The most distinctive feature of this site is a phenylalanine carried on a short loop between two helices, where its ring is exposed to a partner. The target is an HTH araC/xylS-type domain-containing protein from Lachnoclostridium sp. An169, and the AraC family is best known for transcription regulators that bind DNA. The binder is a nanobody, numbered sequentially along its chain. Every structure and every binding effect described here came from computation; none was measured.

Target sequence: MLSCIQNGDTSRLRDLLLGPQNHLNEGHLAEKMQDIDSVNALLYTALLDFAERVSQHKTPQGMSYEIYESIQFINQNVNRKIRVDDVARHANLSRSSLNRKFKSELGFDVSRFIMRCKLEEAKRLLTYSDRSLSEISSYLCFSSQAYFQNVFKKQYGITPLNYRNKTIIS

Starting nanobody: QVQLVESGGGLVQPGGSLRLSCAASRSISDFLRVGWYRQAPGKERESVASHFLTGSTKYADSVKGRFTISRDNAKNTVYLQMNSLKPEDTAVYYCTTLDFSTILYSWGQGTQVTVSS

The phenylalanine is Phe108. In the starting model it met Leu32 of CDR1 and Thr54 of CDR2. Phe52 lay against target Glu105, Leu106 and Gly107, and Leu53 against Arg116. From CDR3, Phe100 reached Phe113, Arg116, Cys117 and Glu120, Ile103 covered Tyr68 and Ile71, and Leu98 and Tyr105 met Met63. Lys58 hydrogen-bonded to Ser104.

### Variant 1: position 54

p.Thr54Asn: probably a much worse binder, by prediction, so the parent sequence stood. Thr54, in CDR2, had hydrogen-bonded through its side chain to the backbone of Gly107 while touching Phe108. Asn54 could not be placed reliably. Asparagine lacks threonine's methyl group, which may have made it a poorer neighbor for the Phe108 ring.

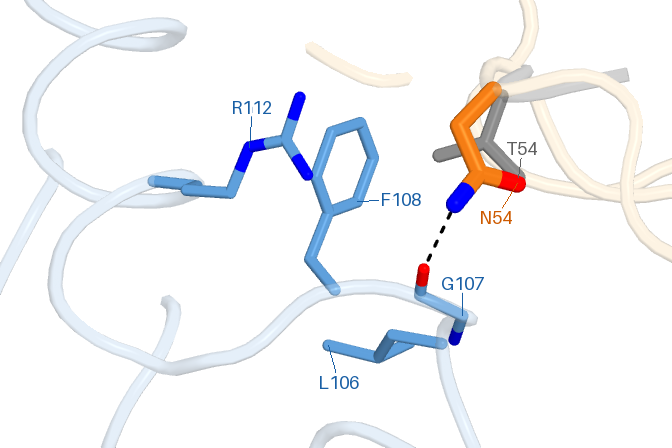
Close-up of p.Thr54Asn, with the old side chain in gray, the new one in orange and target residues Leu106, Gly107, Phe108 and Arg112 in blue. Only one of the repeated predictions is pictured each time, with dashes for its possible hydrogen bonds; the description keeps to bonds found in a majority of the models.

### Variant 2: positions 56, 103 and 105

Given p.Ser56Leu, p.Ile103Gln and p.Tyr105Trp together, predicted binding to the target dropped, and the parent sequence was kept. Ser56 had made only marginal contact with Gly107, whereas Ile103 lay on Tyr68 and Ile71, and Tyr105 on Gln61 and Met63. None of the replacements had a dependable position. Polar glutamine is a doubtful substitute for isoleucine on that largely nonpolar patch, but the three effects cannot be separated.

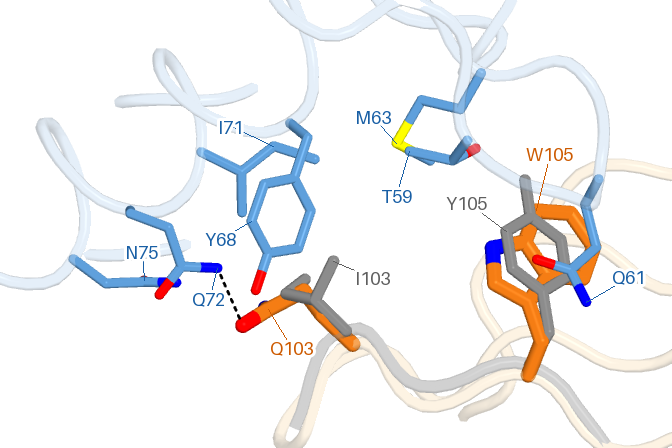
Close-up of p.Ile103Gln and p.Tyr105Trp near target residues Gln61, Met63, Tyr68 and Ile71.

### Variant 3: position 53

p.Leu53Met was predicted to render the binder more potent at binding the target, and it became part of the parent sequence. Both Leu53 and its replacement, in CDR2, lay against Arg116. The recorded gain was elsewhere: the side chain of Arg33, in CDR1, now hydrogen-bonded to the backbone of Glu105. Methionine's longer, flexible chain may simply have suited this surface better.

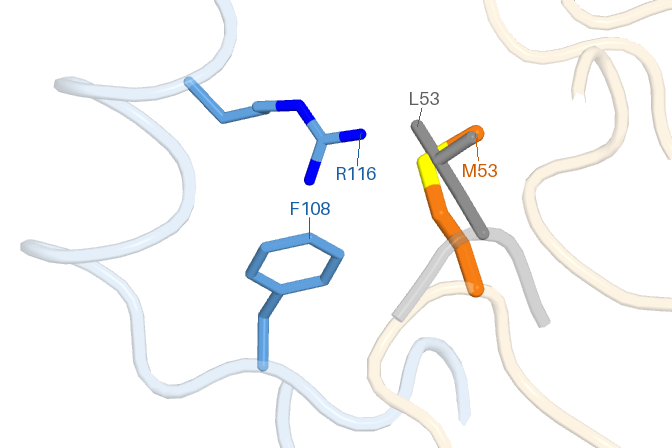
Close-up of p.Leu53Met with target residues Phe108 and Arg116.

### Variant 4: positions 32, 52 and 100

p.Leu32Phe, p.Phe52Ile and p.Phe100Trp: probably a far worse binder as a set, according to the model, and not carried forward. In the parent, Leu32 met Leu106, Phe108 and Phe113; Phe52 covered Glu105, Leu106 and Gly107; and Phe100 sat among Phe113, Arg116, Cys117 and Glu120. All three new side chains lacked a trustworthy placement. Changing the size of three neighboring nonpolar groups may have upset their fit, though no one mutation can be blamed.

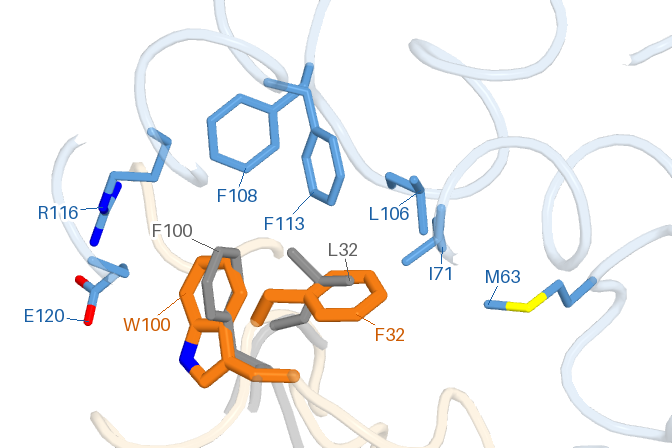
Close-up of p.Phe100Trp and p.Leu32Phe, with the variant laid onto the earlier design's pose, near target residues Phe108, Phe113 and Arg116.

### Variant 5: positions 33, 103 and 104

With p.Arg33Ile, p.Ile103Val and p.Leu104Gln, predicted binding to the target dropped, and the parent sequence remained in place. Val103 kept the contacts of Ile103 with Tyr68 and Ile71, and position 104 had no steady contact before or after. Tyr105 even gained Pro60. The clearest loss was the hydrogen bond from Arg33 to the Glu105 backbone, which isoleucine's side chain cannot make. That is a plausible cause, not an isolated one.

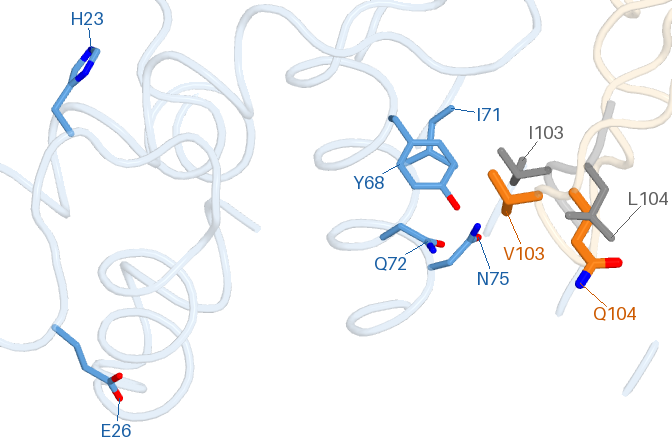
Close-up of p.Ile103Val and p.Leu104Gln near target residues Tyr68, Ile71 and Gln72.

### Variant 6: positions 32, 100 and 105

p.Leu32Phe, p.Phe100Tyr and p.Tyr105Phe together were predicted to render the binder much less potent at binding the target, and the parent sequence was retained. Leu32 and Phe100 had both touched Phe113, while Tyr105 lay on Gln61 and Met63. The model could not settle any of the replacements. Tyrosine at 100 adds a polar hydroxyl to a ring partly surrounded by nonpolar groups, which may have cost something, but the mutations were not tested apart.

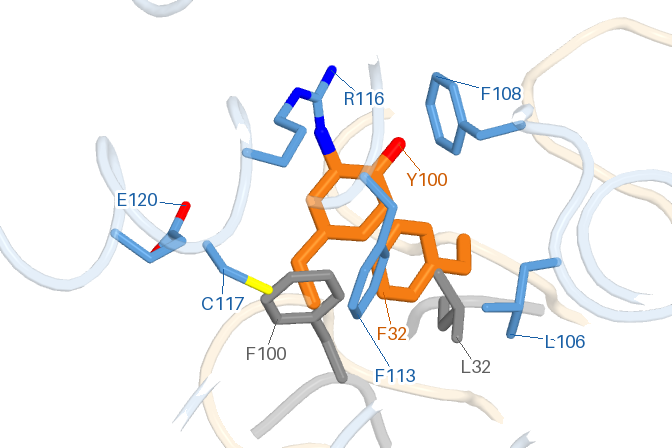
Close-up of p.Phe100Tyr and p.Leu32Phe near target residues Phe108, Phe113, Arg116 and Glu120.

### Variant 7: positions 54, 104 and 105

p.Thr54Gln, p.Leu104His and p.Tyr105Leu: probably a better binder, by prediction, and all three mutations entered the parent sequence. The contacts were mixed. Gln54 kept Phe108 but lost Thr54's hydrogen bond to the Gly107 backbone and its contacts with Gly107 and Arg112. Leu105 kept Gln61 but not Met63, and His104, like Leu104, had no steady contact. Arg33 gained a hydrogen bond to the Gly62 backbone, Met53 reached Phe108, and Ile103 reached Gln61, while Tyr37 and Trp107 let go of Gln61. This tally does not clearly explain the gain or say which mutation brought it.

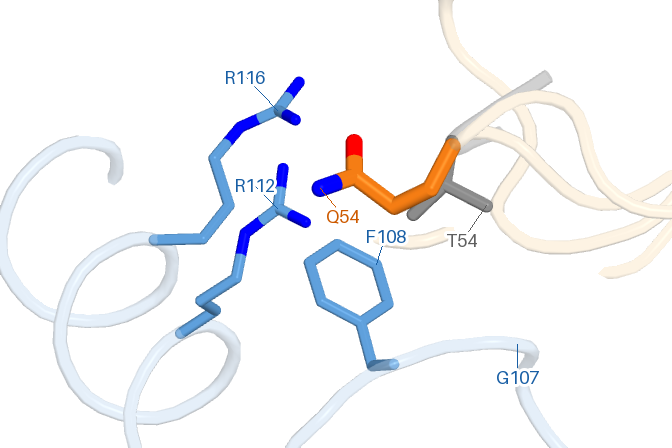
Close-up of p.Thr54Gln with target residues Gly107, Phe108, Arg112 and Arg116.

### Variant 8: position 105

Given p.Tyr105's return in place of leucine, p.Leu105Tyr, predicted binding to the target dropped steeply, and the parent sequence kept its leucine. Tyr105 touched Pro60 as well as Gln61, so local contact actually grew. However, Arg33 lost its hydrogen bonds to the backbones of Gln61 and Gly62, and Ile103 lost Gln61. The bulkier aromatic ring may have disturbed these neighbors. This single mutation does isolate a preference for leucine over tyrosine in this background.

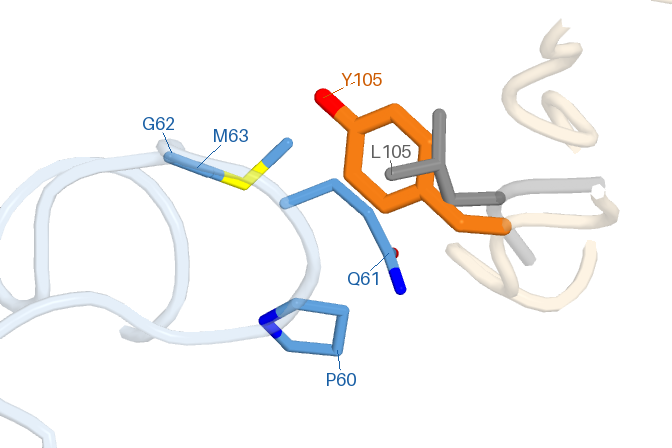
Close-up of p.Leu105Tyr with target residues Pro60, Gln61, Gly62 and Met63.

### Variant 9: position 54

p.Gln54His was predicted to render the binder far less potent at binding the target, and it was not adopted. Both glutamine and histidine lay against Phe108, and no other contact changed. The contacts therefore do not explain the result. Histidine's stiffer ring may be a poorer match than glutamine's flexible chain, but that is only a guess.

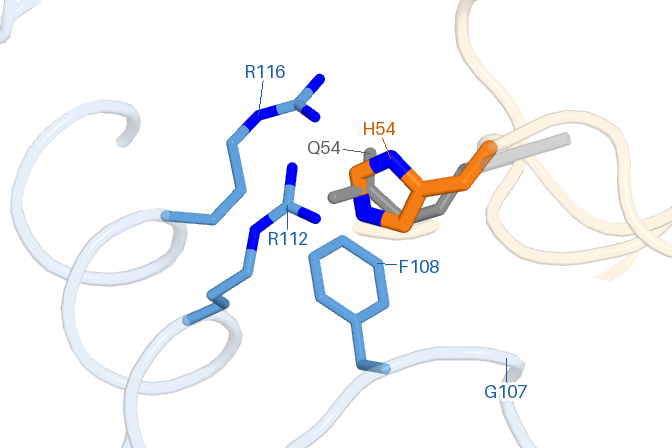
Close-up of p.Gln54His with target residues Gly107, Phe108, Arg112 and Arg116.

### Variant 10: position 53

p.Met53Ile: probably a much worse binder, by the model's reckoning, so Met53 stayed in the parent sequence. Methionine had spanned Phe108 and Arg116; isoleucine kept only Phe108. Leu105, over in CDR3, also lost its contact with Gln61. Isoleucine is shorter and branched, and probably could not cover both target residues.

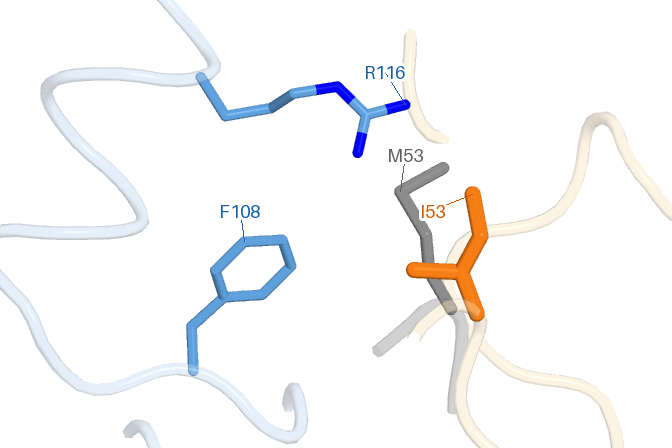
Close-up of p.Met53Ile with target residues Phe108 and Arg116.

### Variant 11: positions 32, 98 and 103

With p.Leu32Tyr, p.Leu98Tyr and p.Ile103Tyr, predicted binding to the target dropped sharply, and the parent sequence was unchanged. Leu32 had met Phe108 and Phe113, Leu98 had met Met63, and Ile103 had covered Gln61, Met63, Tyr68 and Ile71. None of the tyrosines was placed with confidence. Three large, partly polar rings may have been too much for surfaces occupied by aliphatic side chains, although their separate costs are unknown.

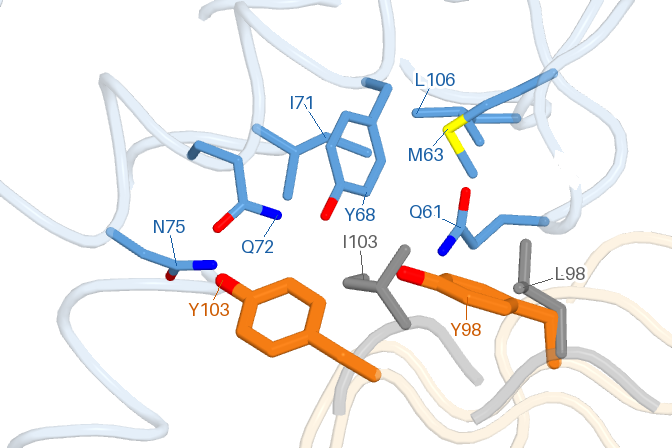
Close-up of p.Ile103Tyr and p.Leu98Tyr, with the variant laid onto the earlier design's pose, near target residues Gln61, Met63, Tyr68 and Ile71.

### Variant 12: position 52

p.Phe52His was predicted to render the binder far less potent at binding the target, and Phe52 was kept. His52 touched Leu106 and its side chain hydrogen-bonded to the Glu105 backbone, but contact with Gly107 was gone. Gln54 gained Gly107, Phe100 gained Phe108, and the backbone of Ile103 hydrogen-bonded to Gln61. Against that, Arg33 lost its hydrogen bonds to the Gly62 and Glu105 backbones, and Leu98 lost Met63. The smaller, more polar ring probably did not replace phenylalanine's nonpolar contact.

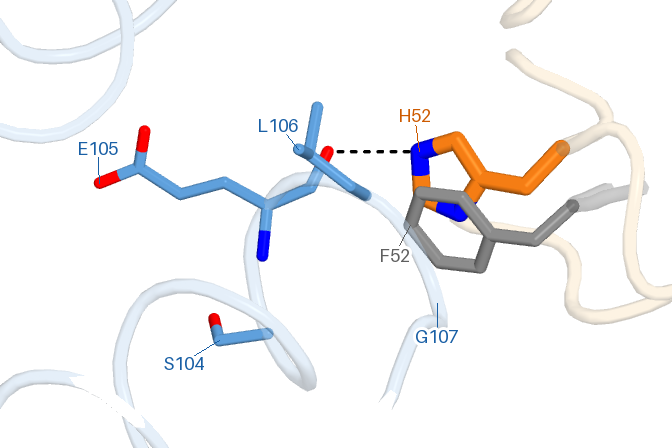
Close-up of p.Phe52His with target residues Ser104, Glu105, Leu106 and Gly107.

### Variant 13: positions 33, 54 and 105

p.Arg33Tyr, p.Gln54Trp and p.Leu105Asn: probably a much worse binder in combination, by prediction, and the parent sequence went forward as it was. Arg33 had hydrogen-bonded to the backbones of Gln61, Gly62 and Glu105, Gln54 had touched Phe108, and Leu105 had touched Gln61. The new side chains had no reliable positions. Losing arginine's long, charged side chain may have mattered, but the combination hides each share.

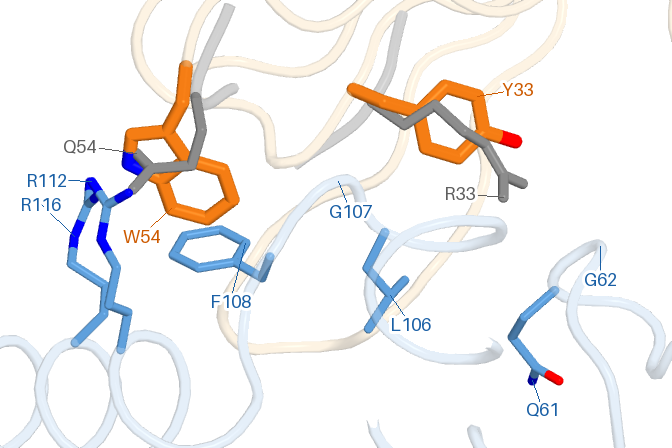
Close-up of p.Gln54Trp and p.Arg33Tyr, with the variant laid onto the earlier design's pose, near target residues Gln61, Gly62, Phe108 and Arg112.

### Variant 14: positions 32, 52 and 54

Given p.Leu32Glu, p.Phe52Tyr and p.Gln54Tyr, predicted binding to the target fell heavily, and none of the three was carried forward. Leu32 had rested on Phe108 and Phe113, Phe52 on Glu105, Leu106 and Gly107, and Gln54 on Phe108. All three replacements were modelled without a settled position. A negative charge facing two phenylalanines is an unfavorable exchange for leucine, and may have contributed.

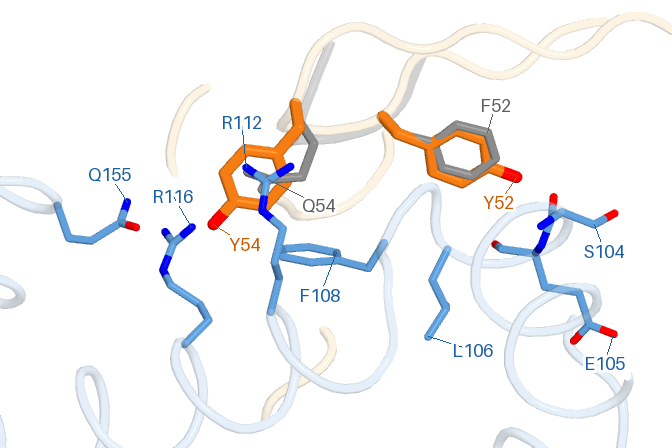
Close-up of p.Phe52Tyr and p.Gln54Tyr, with the variant laid onto the earlier design's pose, near target residues Glu105, Leu106, Phe108 and Arg112.

### Variant 15: positions 54, 98 and 105

p.Gln54Ile, p.Leu98Asn and p.Leu105Gln were together predicted to render the binder far less potent at binding the target, and the parent sequence held. Gln54 had touched Phe108, Leu98 had touched Met63, and Leu105 had touched Gln61; the replacements could not be located with confidence. Polar asparagine is a weak stand-in for leucine beside Met63, but here too the blame cannot be divided.

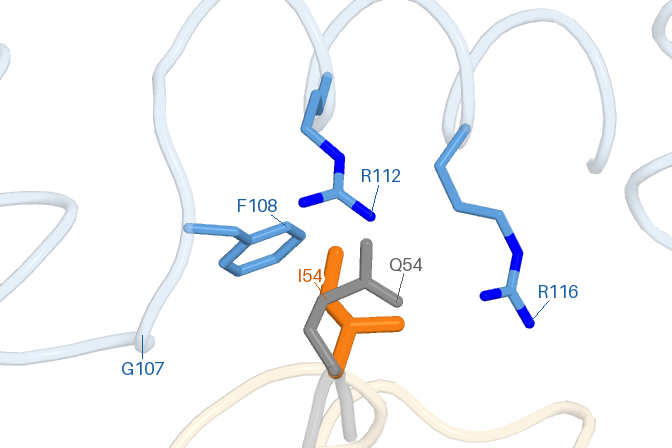
Close-up of p.Gln54Ile with target residues Gly107, Phe108, Arg112 and Arg116.

### Variant 16: position 52

p.Phe52Ile: probably a much worse binder, by prediction, and Phe52 again remained. Ile52 held Glu105 and Leu106 but lost Gly107. Arg33 lost its hydrogen bonds to the Gly62 and Glu105 backbones, and Met53 lost Phe108. The new contacts, Gln54 with Gly107, Phe100 with Phe108, and a hydrogen bond from the Ile103 backbone to Gln61, did not make up for this in the prediction. Isoleucine is nonpolar too, so the missing size and aromatic ring probably mattered.

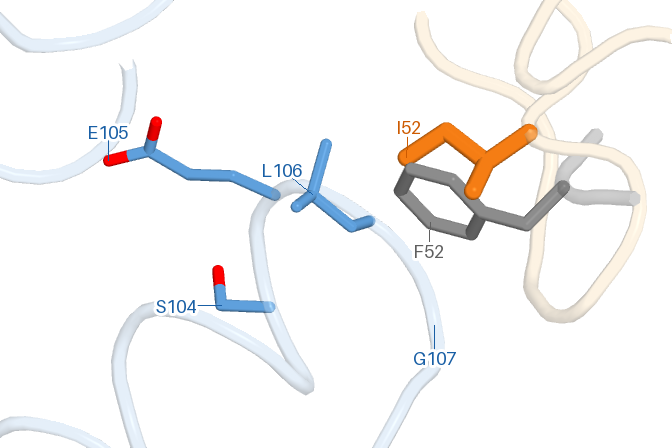
Close-up of p.Phe52Ile with target residues Ser104, Glu105, Leu106 and Gly107.

### The final design

The best design was the parent sequence after p.Leu53Met, p.Thr54Gln, p.Leu104His and p.Tyr105Leu. It was predicted to bind far better than the starting nanobody, with moderate confidence in its modelled interface.

Final nanobody: QVQLVESGGGLVQPGGSLRLSCAASRSISDFLRVGWYRQAPGKERESVASHFMQGSTKYADSVKGRFTISRDNAKNTVYLQMNSLKPEDTAVYYCTTLDFSTIHLSWGQGTQVTVSS

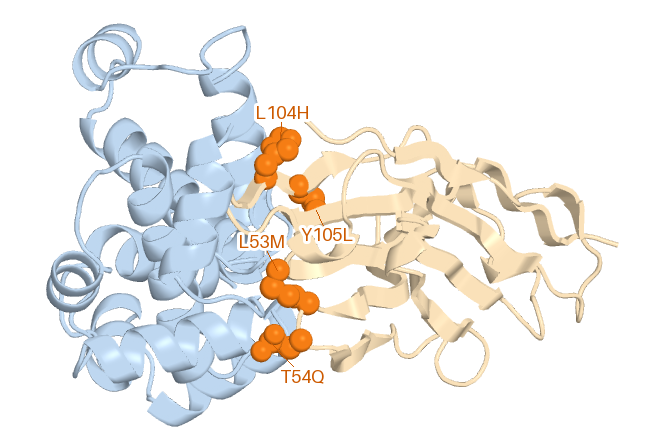
The whole final complex, with the target in pale blue, the binder in pale orange and the side chains that differ from the start as orange spheres.

### What this target wants from a binder

The predictions favored a nonpolar surface around Phe108, framed by hydrogen bonds to the target's loop backbones. The firmest lessons came from single mutations. Position 52 wanted phenylalanine against Glu105, Leu106 and Gly107; neither histidine nor isoleucine sufficed. Position 53 wanted methionine, flexible enough to meet Phe108 and Arg116, over leucine or isoleucine. Position 105 favored leucine over tyrosine beside Gln61, and position 54 favored glutamine over histidine against Phe108, for reasons the contacts left open.

Other preferences were less certain because the mutations came in groups. Leu32 beside Phe108 and Phe113, Leu98 on Met63, Phe100 near Phe113, Arg116 and Glu120, and Ile103 over Gln61, Met63, Tyr68 and Ile71 were best left alone, and polar, charged or bulkier replacements there were risky. Arg33 was worth keeping for its hydrogen bonds to the backbones of Gln61, Gly62 and Glu105. Lys58, bonded to Ser104, was never varied, and position 104 made no steady contact, so its role remained unclear.